A histidine on one strand of the target, a phage tail protein from Enterobacterales, lay within reach of two loops of the starting nanobody. None of these binders was made or assayed, and all structures and binding effects are computed predictions.

Target: MVIKKVDLGEGANWVMLPGGMIIQRVYLGFPVGTNVRHITFPRSFTTTNYSISINWNDIGTVTTETQSPANVAVVHQTKSLTGASIWQAGPGGFNVDIIAVGY

Starting design: QVQLQESGGGLVQAGGSLRLSCAASGTTSNIANTGWYRQAPGKEREFVATIFSNGFTLYADSVKGRFTISRDNAKNTVYLQMNSLKPEDTAVYYCAVVIARPGRGSADELYWGQGTQVTVSS

Structure prediction before any mutation:
């Protein structure tokens, strides 16, 4: 059996598993007063069937009076092989960690 | 490296219409979306509408059915048609452009215009 190095897919923010599934991460923020941002994946998927998980990160001091976490959603109509746009309804001023998994 | 110029604001009576324009110049490749925000005196800036590169649109509930966002790719210009204007629509309207960073798992680029005043009298 010969394992080719070209099949070892990885970068700083992505890895390809045996069988071809790709795990990718993205970090970006919503500056105060912004509601729509765009994810560009480190590596293109081959279908738009990938899944995206989004979680808040790098929120300063969070209190019930100064900031409440908002839902951040994928604008599914914008999903492409290279990226997707994301939406939140709140005032902004936070960052998100994003994990995308698919083919 | 992207510059945005809003125009089309002004004074209008309630029930009237205005069309805002946002002309983009500079390096305008990889625009993911172009949108409109507004800020009334003493209030936080709020989302109004956005148009994505594939043509899909989103609107704030407060403007649905009254405002229409559209794009002219030949002119690199996005429009906001505002109909049935209300005094509550009075604000400075800002254009914003999100640029996708190709081949990166990192933040996009966000650019803002200088704003155009819309005043709706009762």

Numbering runs sequentially along each chain, not by an antibody scheme. The histidine, target His38, met binder Ala32, Ala100 and Asp108, and Asp108 also formed a salt bridge with target Arg37. Binder framework residues Tyr37 and Phe47 lay against target Asn35, while CDR2 covered target Val36, Val75, Gln77, Thr78 and Ser85.

V98Y, in CDR3, ranked far worse than the starting design. The valine had only grazed target Val36 and His38, and with tyrosine the binder could not be placed reliably. The ring may have been too bulky for the space beside that strand.

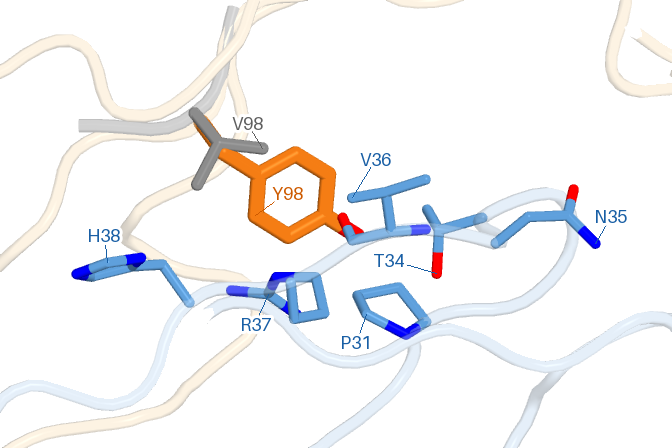
V98Y laid onto the earlier pose near target Val36, Arg37 and His38, with the old side chain gray, the new one orange and target residues blue. In every panel, a dashed line is a polar contact in that particular model; some don't hold up in repeat predictions, and the text doesn't count them.

G105D and L110I, both in CDR3, together came out ahead in the prediction. Binder Gly105 had skimmed several target residues, including Asn13 and Val26, whereas Asp105 lightly touched Tyr27. Binder Leu110 had only brushed target Pro31, Thr34 and Arg37, but Ile110 packed against the latter two. The beta-branched shape may have fitted better, though neither substitution was tried alone. Both were carried forward in the best design so far.

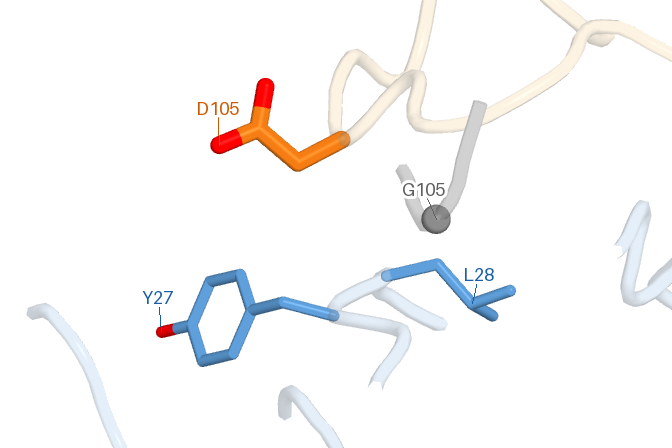
G105D near target Tyr27 and Leu28, with the old binder laid onto the new pose.

With F52I in CDR2, the binder was predicted to bind far more weakly than the best design so far. Binder Phe52 had rested on target Val36, Val75, Thr78 and Ser85, and the variant had no dependable pose. Isoleucine kept the hydrophobicity but probably could not span this patch as a flat ring did.

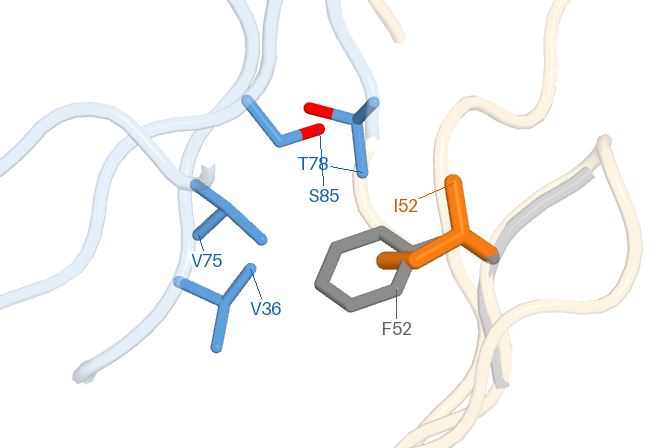
F52I laid onto the earlier pose among target Val36, Val75, Thr78 and Ser85.

I110D, in CDR3, was predicted to destabilize the complex greatly. The isoleucine had packed against target Thr34 and Arg37, and no convincing complex emerged with aspartate. Although an acid might seem a natural partner for arginine, this position appeared to need nonpolar contact.

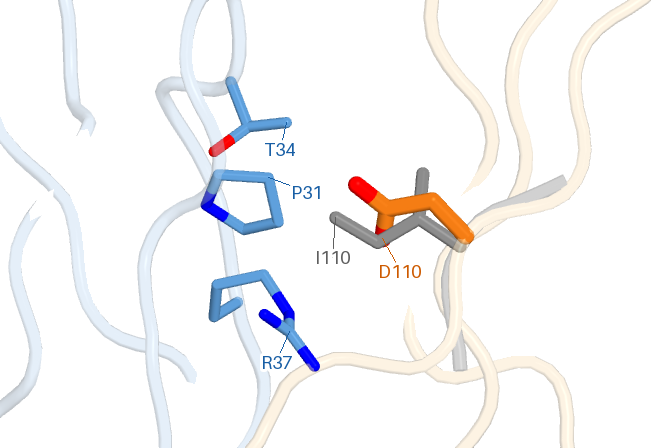
I110D laid onto the earlier pose beside target Pro31, Thr34 and Arg37.

The variant combining A32M in CDR1 with F56N in CDR2 came out far behind in the prediction. Binder Ala32 had sat against target His38, and binder Phe56 against target Val75 and Gln77. The new pose was too uncertain to show whether added bulk at one site or a lost ring at the other mattered more.

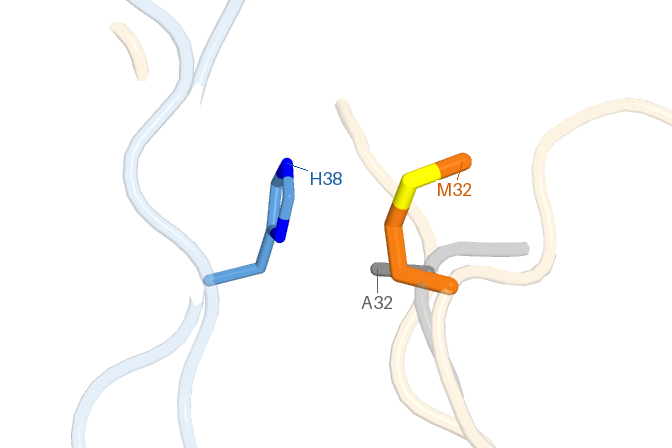
A32M next to target His38.

T50N in CDR2, paired with I110E in CDR3, ranked far worse. Binder Thr50 had made only glancing contact with target Val36, while Ile110 had lain against target Thr34 and Arg37. No reliable pose remained. The result resembled that of I110D, but a contribution from Asn50 could not be excluded.

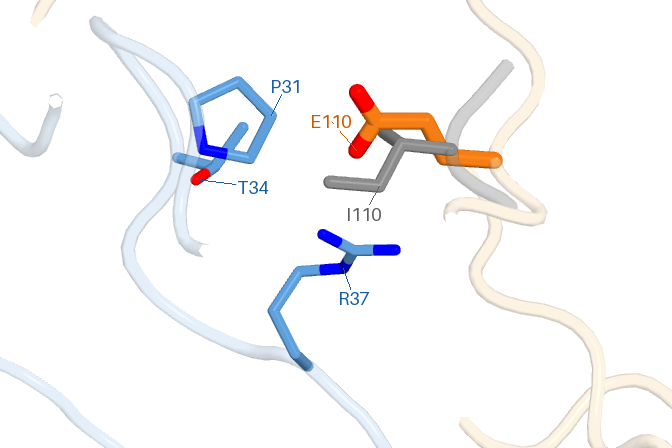
I110E with target Pro31, Thr34 and Arg37.

Two CDR2 substitutions, F52P and L58N, were together predicted to weaken binding sharply. Proline removed the ring from the patch around target Val36 and Val75 and may have distorted the backbone, while asparagine replaced a leucine that had just reached Val75. The binder's placement became uncertain, and the two effects could not be separated.

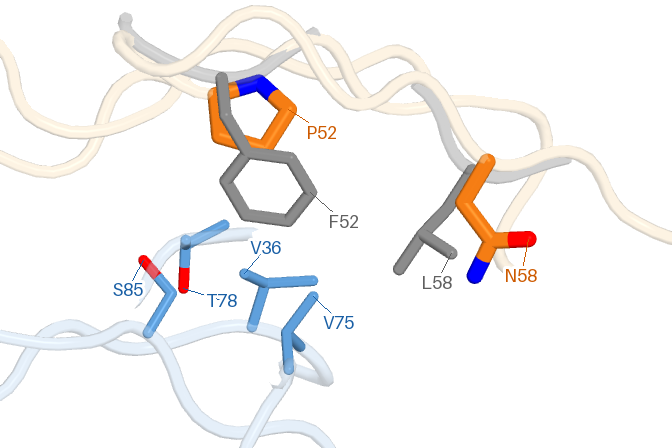
F52P and L58N laid onto the earlier pose near target Val36, Val75, Thr78 and Ser85.

P102T with I110Q, both in CDR3, fell far behind in the prediction. Binder Pro102 had packed against target Thr40, and Ile110 against target Thr34 and Arg37, but the variant gave no trustworthy contacts. A looser loop, a polar group at position 110, or both could have been responsible.

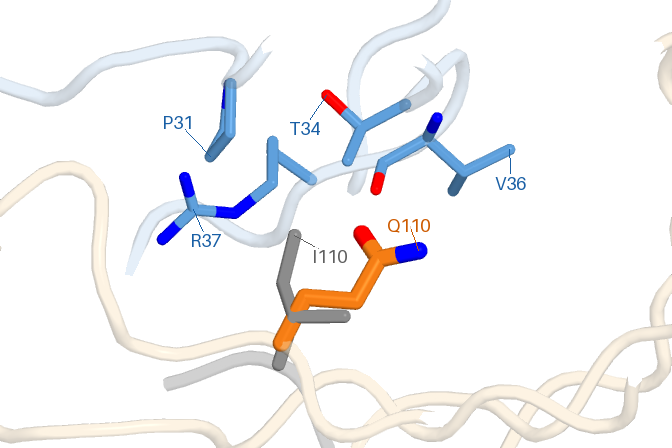
I110Q near target Pro31, Thr34, Val36 and Arg37.

A32M alone, in CDR1, ranked far worse. Methionine still packed against target His38, but binder Phe47 lost its contact with target Trp87, and binder Ala100 lost its contact with His38. The longer side chain may have nudged the binder out of position. This substitution could therefore have been enough to explain the earlier result with F56N, leaving the effect of Asn56 unknown.

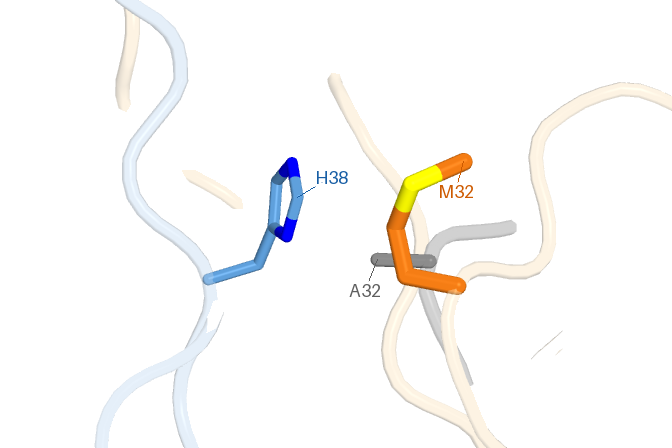
A32M beside target His38.

A100Q and R104L, in CDR3, left predicted binding essentially unchanged. Binder Gln100 lay against target His38 as alanine had. Binder Leu104 packed against target Val26 and Tyr27, where arginine had only skimmed Tyr27 and Leu28. The added packing brought no net gain, for reasons the contacts did not reveal, and neither substitution was kept.

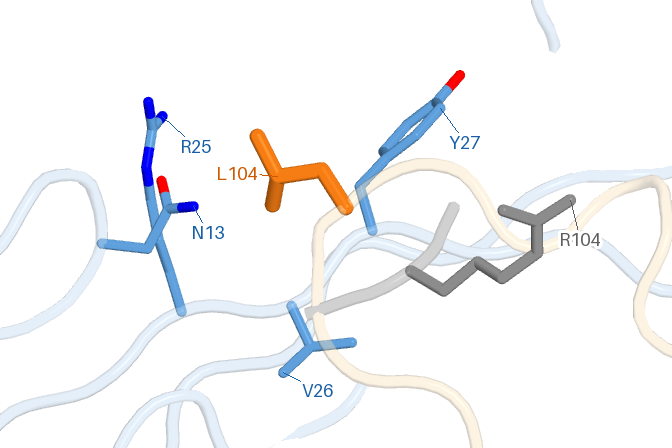
R104L near target Asn13, Arg25, Val26 and Tyr27, with the old binder laid onto the new pose.

The CDR2 variant F52Y was predicted to bind far more weakly. Adding just a hydroxyl to the ring that had covered target Val36, Val75, Thr78 and Ser85 left the binder without a credible pose. The patch probably lacked either room or a suitable hydrogen-bond partner for that group.

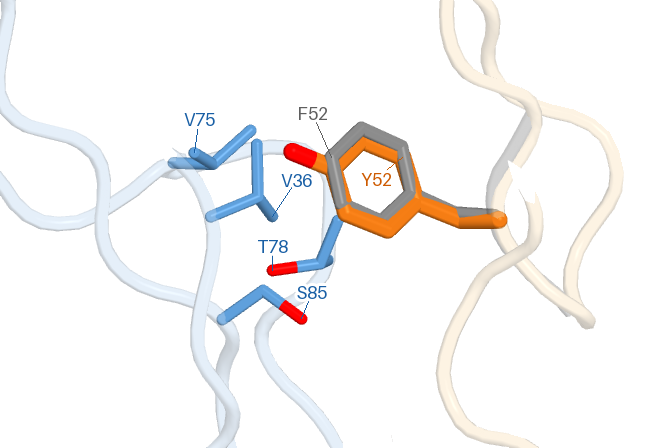
F52Y laid onto the earlier pose against target Val36, Val75, Thr78 and Ser85.

F52L, at the same CDR2 position, came out far behind in the prediction. No well-defined complex replaced the one in which phenylalanine lay on the target's two valines. Taken with isoleucine and tyrosine, leucine suggested that the site needed both the shape of the ring and its nonpolar tip.

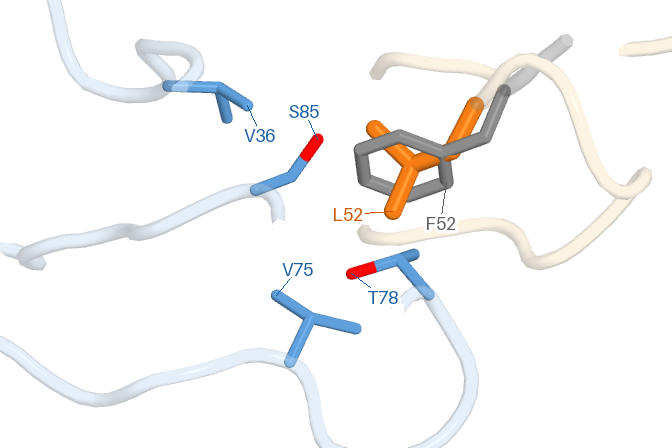
F52L among target Val36, Val75, Thr78 and Ser85.

Combining F56I in CDR2 with D105E in CDR3 was predicted to destabilize the complex severely. Binder Phe56 had covered target Val75 and Gln77, whereas Asp105 had scarcely met target Tyr27. The variant could not be positioned with confidence. Loss of the ring seemed the likelier cause, although no variant isolated it.

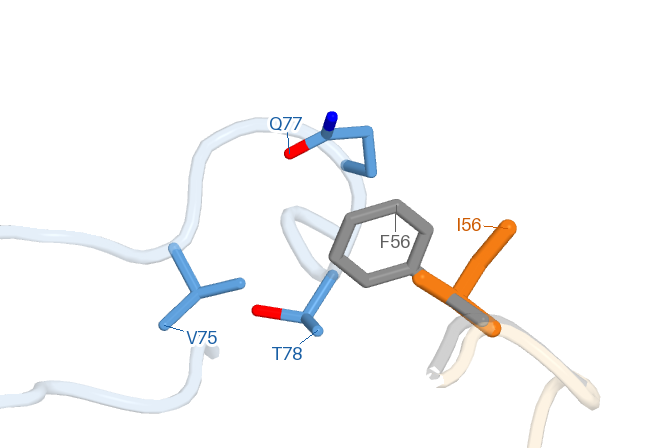
F56I near target Val75, Gln77 and Thr78.

I110N, in CDR3, ranked far worse. Asparagine only brushed target Thr34 and Arg37, against which isoleucine had packed. Because asparagine is neutral, charge alone was unlikely to explain the earlier losses here. Reduced nonpolar packing fitted all the polar replacements, as well as the looser contact of the original leucine.

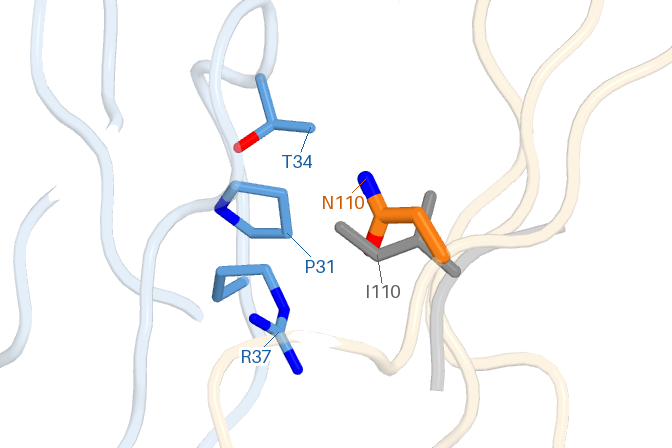
I110N beside target Pro31, Thr34 and Arg37.

With L58F in CDR2 and P102F in CDR3, predicted binding was much weaker. Binder Leu58 had lightly touched target Val75, and Pro102 had rested on target Thr40. No clear pose was found for the two new rings. Crowding or the loss of proline's rigidity was plausible, but neither substitution could be singled out.

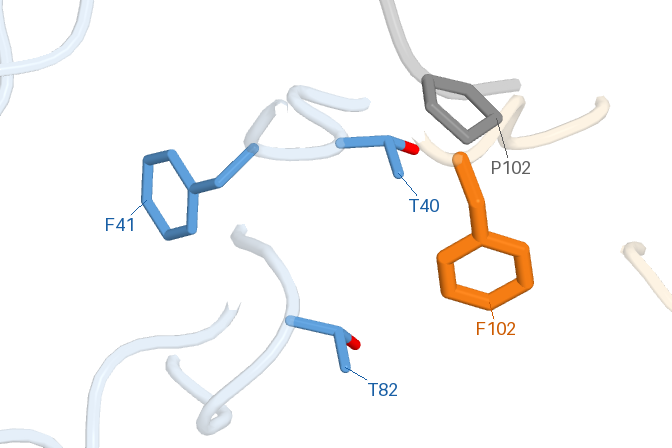
P102F laid onto the earlier pose near target Thr40, Phe41 and Thr82.

V98E, in CDR3, was predicted to bind far more tightly than the best design so far. Where valine had grazed target Val36 and His38, glutamate packed against Arg37 and His38, formed a salt bridge with Arg37 and hydrogen-bonded to the His38 backbone. Binder framework residue Arg45 gained hydrogen bonds to the backbone of target Val32 and Gly33 and packed against Gly33, while binder Ala100 lost its His38 contact. Unlike tyrosine, the slender, flexible acid apparently fitted beside the strand and satisfied its polar groups. The substitution was kept.

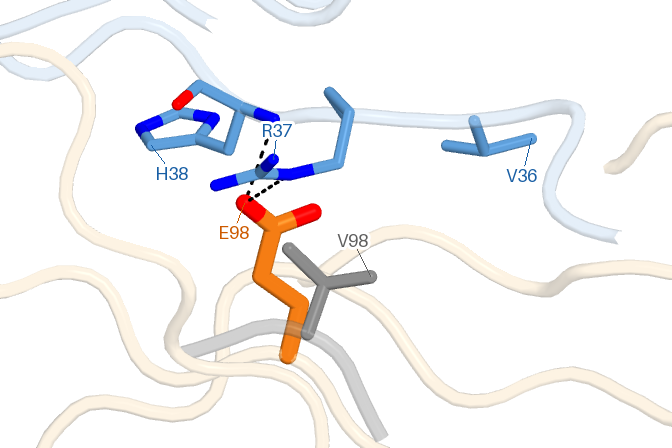
V98E with target Val36, Arg37 and His38.

The best design overall carried V98E, G105D and L110I. It ranked far better than the start, and its interface was predicted with confidence.

Final design: QVQLQESGGGLVQAGGSLRLSCAASGTTSNIANTGWYRQAPGKEREFVATIFSNGFTLYADSVKGRFTISRDNAKNTVYLQMNSLKPEDTAVYYCAVEIARPGRDSADEIYWGQGTQVTVSS

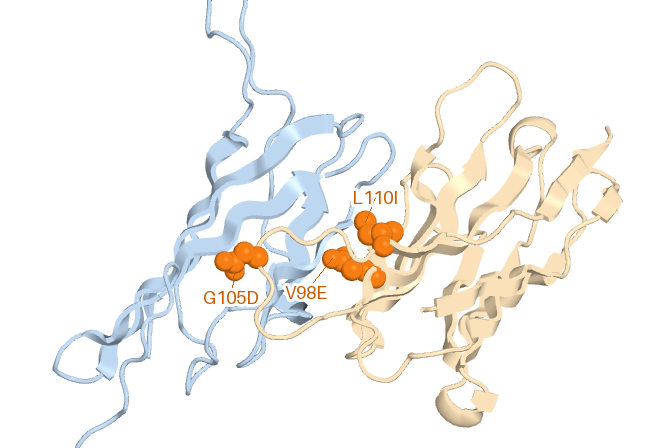
The whole final complex, with the target pale blue, the binder pale orange and the side chains changed by V98E, G105D and L110I as orange spheres.

The predictions favored a binder that met target Arg37 in two ways: with glutamate at position 98, pairing with its charge and bonding to the neighboring His38 backbone, and with isoleucine at 110, supplying nonpolar packing. They also favored phenylalanine at binder position 52, over target Val36, Val75, Thr78 and Ser85, and a small side chain at 32, against target His38. Binder Phe56 on target Val75 and Gln77, and binder Asp105, which ended up hydrogen-bonded to target Asn13, had less direct support because they were changed only in pairs. Binder Tyr37, Arg45, Phe47 and Asn54 also carried the modelled interface but were never varied. The predictions argued against tyrosine at 98, methionine at 32, polar or acidic side chains at 110, and even conservative replacements of Phe52.